User: The target is a putative bacterial phage head-tail adaptor of the SPP1 family.

Target sequence: MKIKTDDIGFISFNDGVMFFGEIKTLLNTAKKKTGEEFTQKGKLFFKELSARESDVIIANNQGYRLDKKIQTYFRPEVSRKNKVKINNELFDIKSLDSDKKFMYIYLQKVGD

Starting minibinder: GKEEEIEEIRKEQKKIIDKYEKKLKAILKKNGSISPEELKEILQEADKELQEAIEGYDVDDDDDELKDLKRDFRDDLLKIVKKL

A model of the two together, with the target as the first chain:
């Protein structure tokens, strides 16, 4: 029984976890805003990718700064309206591409 | 608690390893060989299945046992490949 094993690599998503969800406005009994809460919808393990020159050009053309580019398995419940938390830092999803197997998520840190 | 959820993930992990070992052996028996591309896709499917299982549990993502479990999973898959 022979198997060619010269380059048996599969992509591992071990660089971290992203929590994705929505920001919920907190209201008191008088309906006045008292704060914001991150409502987690789920989590995905990710591989961090290096930005290509084309990624930076596209980000600049779309008016955002690319702070983190990540790859995950495809999950259709993730949308551009979601916020992302990685290591307790909050990010906006500025762009989201998929190829049926994986997603490529382009993140900008909130407050920068 | 946390210990119970890690134990359940270990059970899922073992089931996934057994499932994909059988799948790989069946392909070899039927076809005589497995291409590197087909093998990579099958291992990727196994990894996806484990990650989907873990996502269903409320465990600390930086838990040392979870990290060891994920590392052991990759090693076990590659060990199966080397035995084939």

Reply: Nothing here is measured; all structures and outcomes are computed predictions.

User: The first round mutates binder leucine 43 to valine, aspartate 47 to histidine, lysine 48 to proline and valine 81 to methionine. Is predicted binding stronger or weaker?

Reply: Far weaker, with no reliable pose. Originally, Leu43 and Asp47 rest against target Phe10, and Asp47 and Lys48 hydrogen-bond to target Tyr73. Proline may disrupt their helix, the binder's second, but no mutation is isolated.

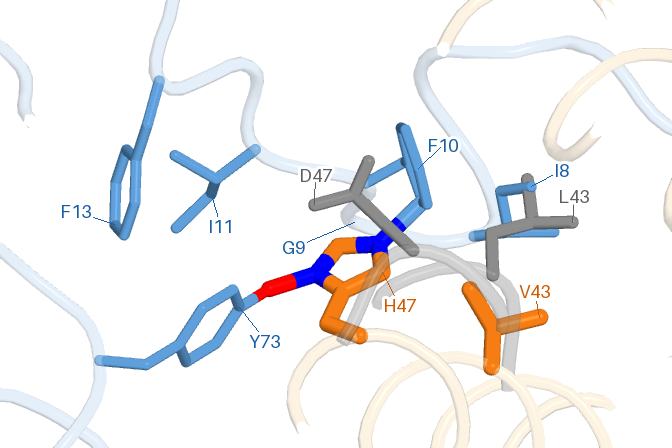
Aspartate 47 to histidine and leucine 43 to valine, old side chains gray and new orange, with target residues including Phe10 and Tyr73 blue. Here and below, any dashes link polar atoms that lie close in one sampled model; a bond that most other predictions lack is treated as absent in the text.

User: Are glutamate 45 to aspartate and lysine 48 to glutamate an upgrade or a downgrade?

Reply: A predicted upgrade, making this the best design so far. Position 45, previously without a steady partner, forms a salt bridge with target Lys101. Glu48 keeps the contacts with target Tyr73 and adds bridges to Arg75 and Lys101. Acids plausibly suit this basic patch.

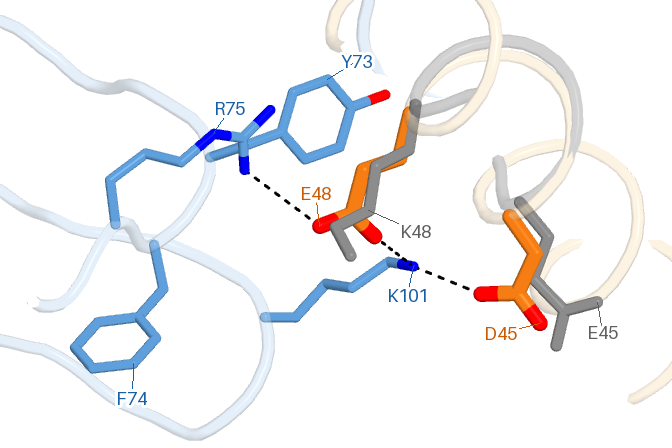
Lysine 48 to glutamate and glutamate 45 to aspartate, with target Tyr73, Arg75 and Lys101.

User: Do aspartate 45 to alanine, aspartate 47 to proline, arginine 74 to tyrosine and leucine 84 to alanine help or hurt the best design so far?

Reply: They hurt badly in the prediction, leaving the binder's placement uncertain. Alanine cannot bridge to target Lys101, proline may distort the second helix, and tyrosine replaces an arginine bonded to target Ser12. Any could contribute.

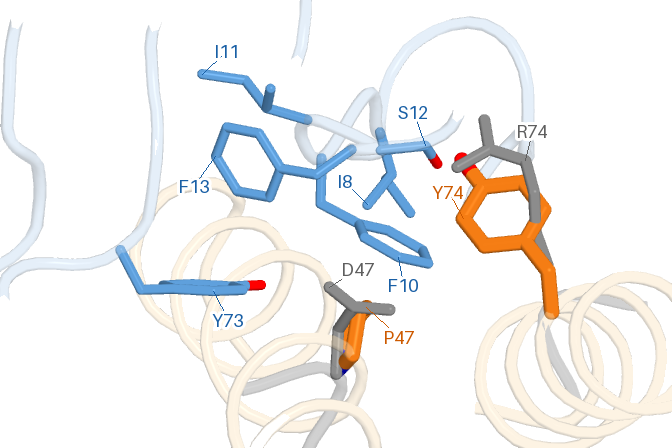
Aspartate 47 to proline and arginine 74 to tyrosine, overlaid on the earlier pose, with target Phe10, Ser12 and Tyr73.

User: Quick check on isoleucine 54 to glutamate and aspartate 61 to methionine: gain, loss or wash?

Reply: A predicted wash, so neither stays. Position 54 still meets target Phe45, while loop residue 61 loses its salt bridge to target Lys43. New contacts elsewhere may compensate.

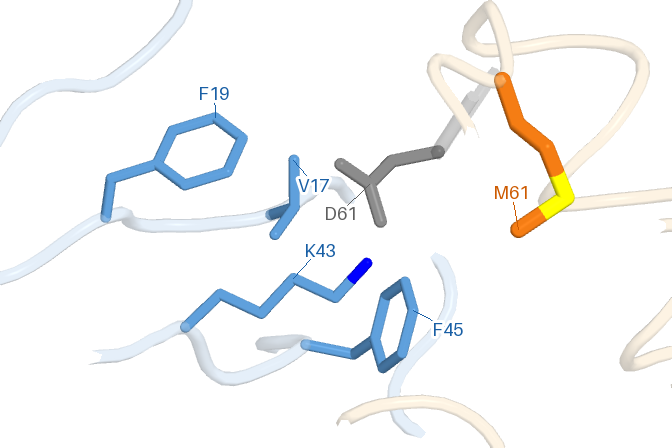
Aspartate 61 to methionine, with target Val17, Lys43 and Phe45.

User: With aspartate 47 to serine and valine 59 to tryptophan, is modelled binding stronger or weaker?

Reply: Far weaker, and no convincing complex emerges. Serine may be too short to replace Asp47 against target Phe10 and Tyr73, or tryptophan may crowd a loop that only grazed target Lys43.

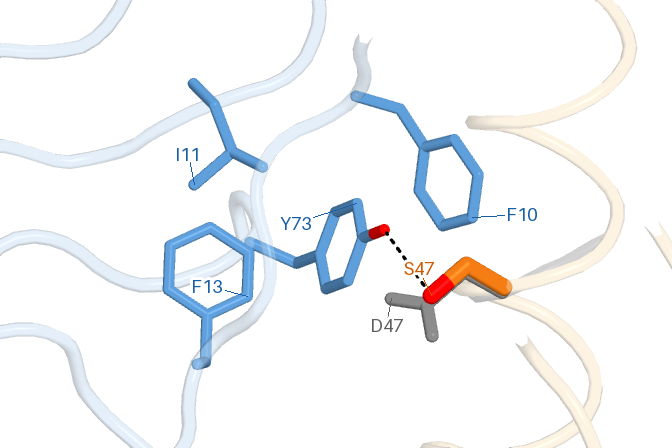
Aspartate 47 to serine, with target Phe10 and Tyr73.

User: Take aspartate 47 to leucine, glutamate 48 to phenylalanine, isoleucine 54 to threonine and leucine 77 to asparagine. Upgrade or downgrade?

Reply: A large predicted downgrade, without a dependable pose. Hydrophobic side chains at 47 and 48 cannot reproduce the acids' polar bonds to target Tyr73, Arg75 and Lys101, which may explain part of it.

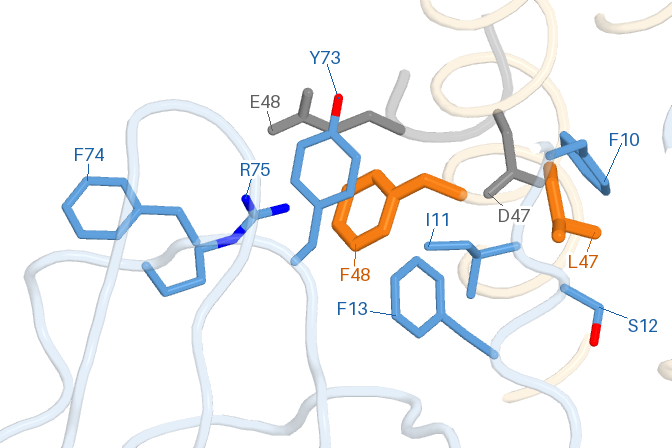
Aspartate 47 to leucine and glutamate 48 to phenylalanine, with target Phe10, Tyr73 and Arg75.

User: Do leucine 43 to valine and glutamine 44 to tyrosine help or hurt?

Reply: They are predicted to hurt. Val43 still touches target Phe10. Tyr44 bonds to the backbone of target Gly9 but gives up glutamine's hydrogen bonds to target Ile11 and Tyr73, the likelier cost.

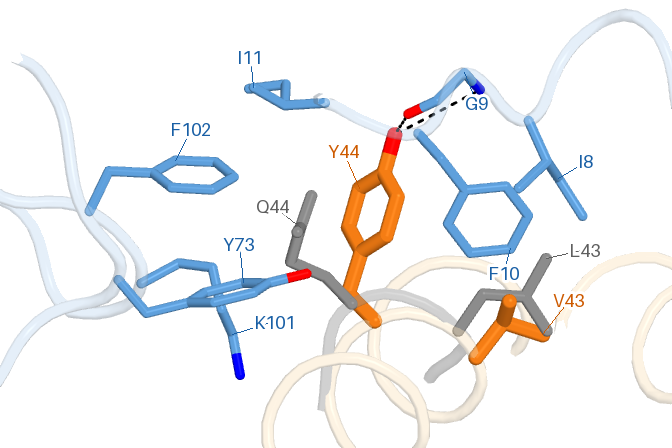
Glutamine 44 to tyrosine and leucine 43 to valine, with target Gly9, Phe10, Ile11 and Tyr73.

User: Aspartate 61 to glutamate and lysine 82 to tyrosine: gain, loss or wash?

Reply: A large predicted loss, with no trustworthy placement. Asp61 had contacted target Val17, Lys43 and Phe45, and Lys82 target Thr5. Those contacts don't explain so steep a drop.

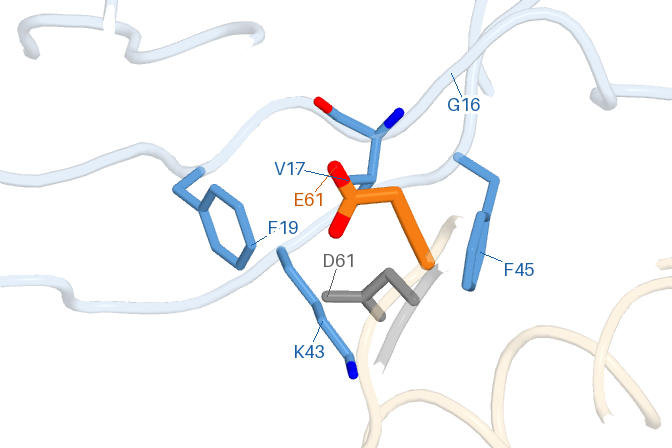
Aspartate 61 to glutamate, overlaid on the earlier pose, with target Val17, Lys43 and Phe45.

User: Is expected binding stronger or weaker with arginine 74 to serine and leucine 78 to phenylalanine?

Reply: Weaker. In the third helix, Phe78 reaches target Thr5, Ile8 and Phe10 more fully than leucine, but Ser74 only brushes target Phe10 and Ser12. Losing arginine's reach may outweigh the added packing.

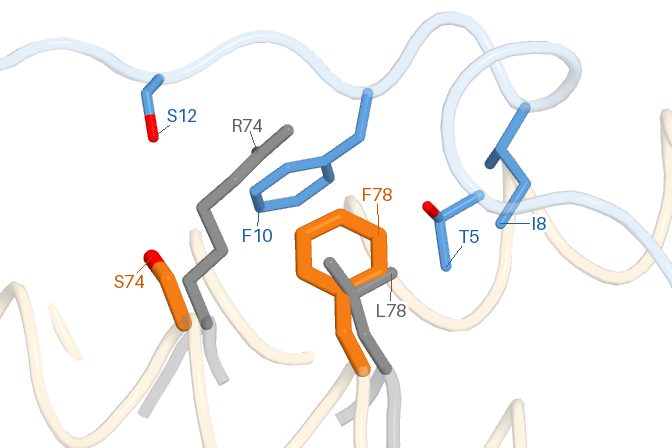
Leucine 78 to phenylalanine and arginine 74 to serine, with target Thr5, Ile8, Phe10 and Ser12.

User: Are glutamate 55 to tryptophan and lysine 70 to tryptophan an upgrade or a downgrade?

Reply: A predicted downgrade. Position 55 trades its salt bridge with target Arg75 for contacts with target Gly42 and Lys43. Position 70 touches target Asn14 but no longer hydrogen-bonds to it. Bulk seems a poor substitute for these charged side chains.

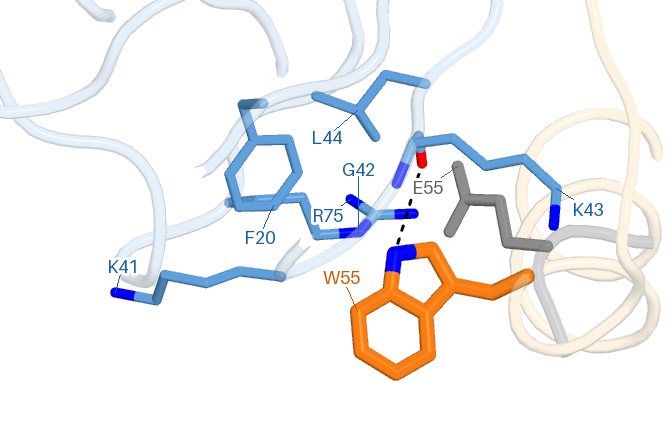
Glutamate 55 to tryptophan, with target Gly42, Lys43 and Arg75.

User: Do aspartate 63 to leucine and lysine 67 to phenylalanine help or hurt?

Reply: They help greatly in the prediction, and both carry forward. Neither third-helix position had a steady partner. Now Leu63 meets target Val17, and Phe67 lies against target Asn14, Gly16 and Phe45. Together they probably bury a largely nonpolar surface that the charged residues left unused.

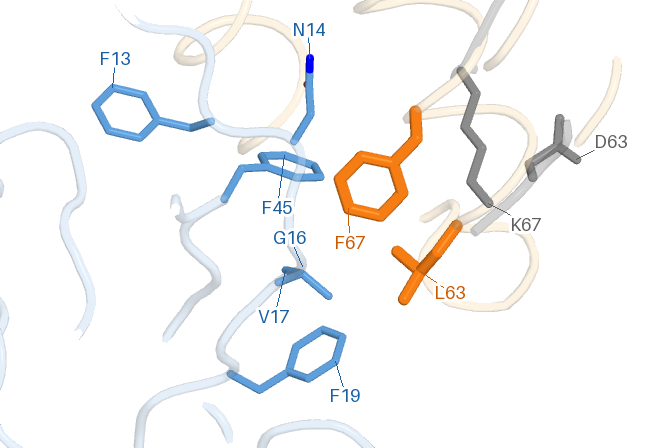
Lysine 67 to phenylalanine and aspartate 63 to leucine, with target Asn14, Gly16, Val17 and Phe45.

User: Leucine 43 to proline and phenylalanine 67 to tryptophan: gain, loss or wash?

Reply: A predicted loss. Trp67 touches the same residues as phenylalanine. Pro43 keeps target Phe10, loses target Ile8 and may strain its helix, though either mutation could be responsible.

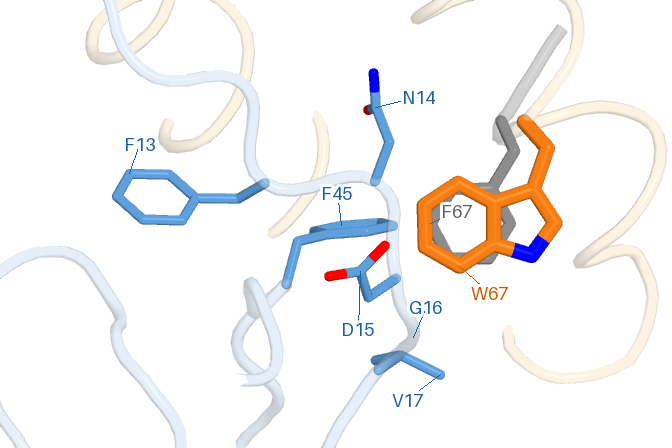
Phenylalanine 67 to tryptophan, with target Asn14, Gly16 and Phe45.

User: With glutamate 52 to tryptophan and aspartate 60 to leucine, is computed binding stronger or weaker?

Reply: Neither; about equal, so the best design so far stands. Trp52 gains packing against target Leu44, Tyr73 and Arg75. Leu60 reaches target Phe45 but forfeits polar bonds to target Gln40 and Lys43. These may cancel.

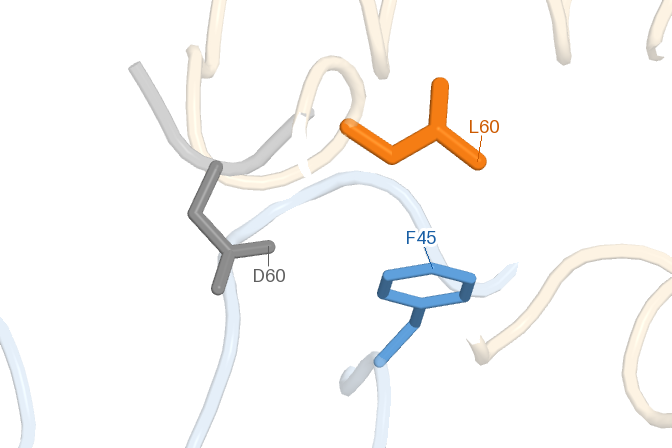
Aspartate 60 to leucine, with target Phe45 and the old binder overlaid on the new pose.

User: Aspartate 47 to asparagine and phenylalanine 67 to tryptophan: upgrade or downgrade?

Reply: A predicted downgrade, with no clear cause in the contacts. Asn47 still bonds to target Tyr73, and Trp67 keeps phenylalanine's partners. Both rounds containing Trp67 fare worse, but neither tests it alone.

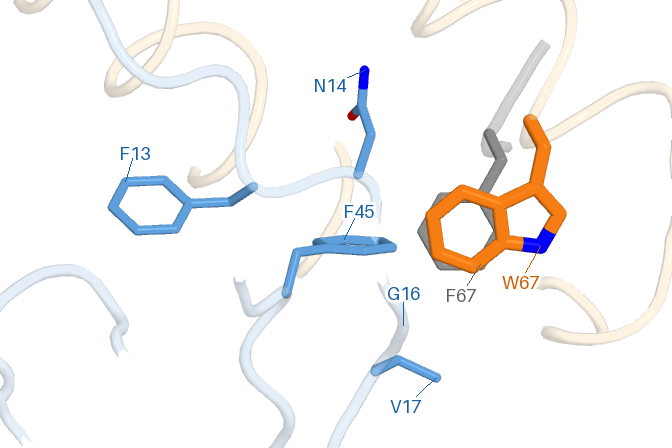
Phenylalanine 67 to tryptophan, with target Phe13, Asn14, Gly16 and Phe45.

User: Do serine 33 to tyrosine, glutamine 44 to isoleucine, lysine 70 to valine and leucine 78 to glutamine help or hurt?

Reply: They are predicted to hurt severely. Ile44 loses the hydrogen bonds to target Ile11 and Tyr73, Val70 the bond to target Phe13, and Gln78 the packing against target Ile8. The damage may be shared.

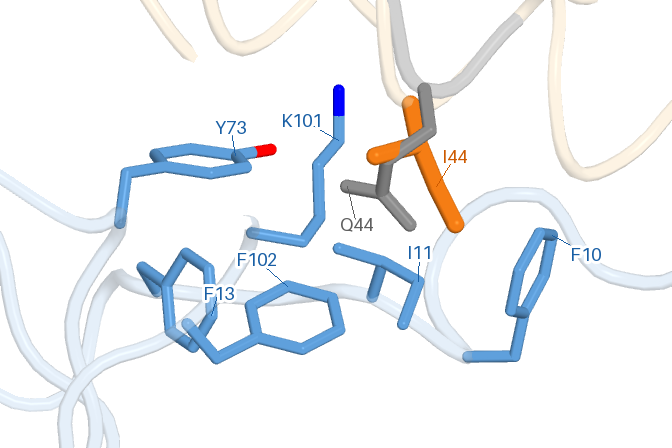
Glutamine 44 to isoleucine, with target Ile11, Tyr73 and Phe102.

User: Glutamine 44 to methionine and aspartate 60 to tryptophan: gain, loss or wash?

Reply: A large predicted loss. Both still pack against the target, but Met44 lacks glutamine's side-chain bonds to target Ile11 and Tyr73, and Trp60 lacks aspartate's to target Gln40 and Lys43. Packing apparently cannot replace them all.

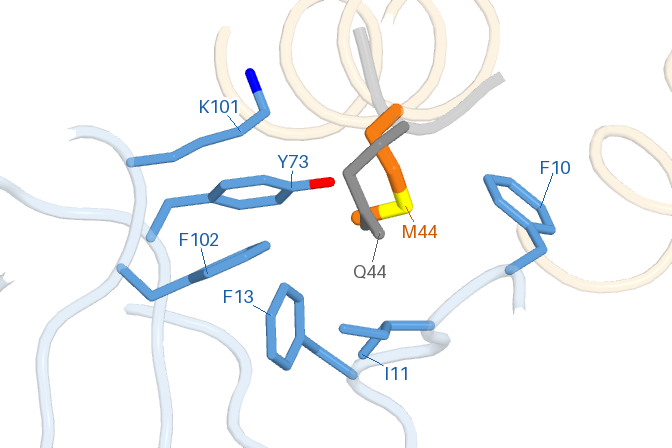
Glutamine 44 to methionine, with target Phe10, Ile11 and Tyr73.

User: Consider proline 36 to lysine, aspartate 58 to valine, leucine 78 to phenylalanine and lysine 82 to asparagine. Is predicted binding stronger or weaker?

Reply: Stronger, and all four stay. Phe78 extends from target Ile8 across Ile3, Lys4, Thr5 and Phe10. Asn82 leaves target Thr5 and bonds to the backbone of target Ile3. Lys36 newly touches target Ile8, while position 58 still has no steady partner. Unlike the earlier Phe78 variant, this one retains Arg74, which may matter, but no mutation earns sole credit.

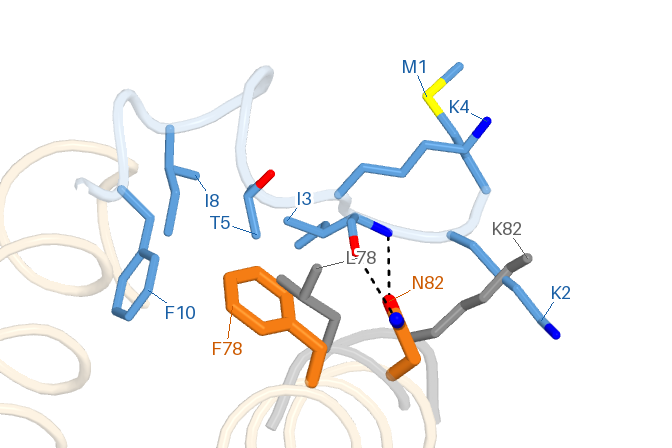
Leucine 78 to phenylalanine and lysine 82 to asparagine, with target Ile3, Thr5, Ile8 and Phe10.

User: Which design is best overall?

Reply: That last one, predicted to be far better than the start. It carries Lys36, Asp45, Glu48, Val58, Leu63, Phe67, Phe78 and Asn82.

Final sequence: GKEEEIEEIRKEQKKIIDKYEKKLKAILKKNGSISKEELKEILQDADEELQEAIEGYVVDDDLDELFDLKRDFRDDLFKIVNKL

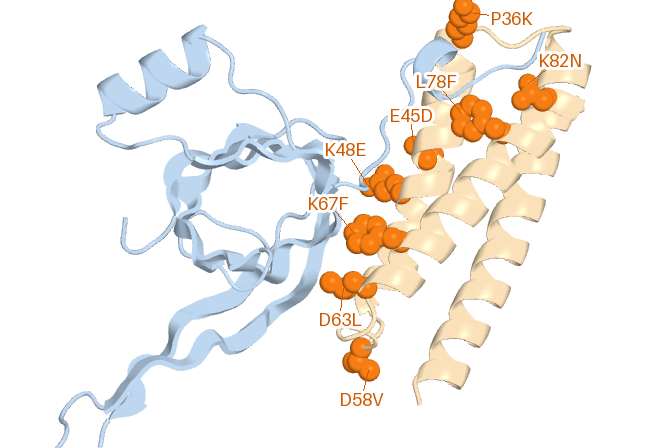
The final complex, target pale blue and binder pale orange, with side chains that differ from the start as orange spheres.

User: What does this target want from a binder?

Reply: The predictions favor polar anchors on the binder's second helix: Gln44 bonding to target Ile11 and Tyr73, Asp47 against target Phe10 and Tyr73, and acids at 45, 48 and 55 facing target Lys101 and Arg75.

On the third helix, they favor hydrophobic Leu63 and Phe67 over target Val17 and Phe45, with long Arg74, aromatic Phe78 and hydrogen-bonding Asn82 along the target's N-terminal stretch.

Since mutations come in groups, individual preferences are inferred. The predictions argue against prolines within the second helix, replacing Gln44 or Asp47, shortening Arg74, and tryptophan at 55, 67 or 70. They favor adding packing at underused positions while keeping the polar anchors.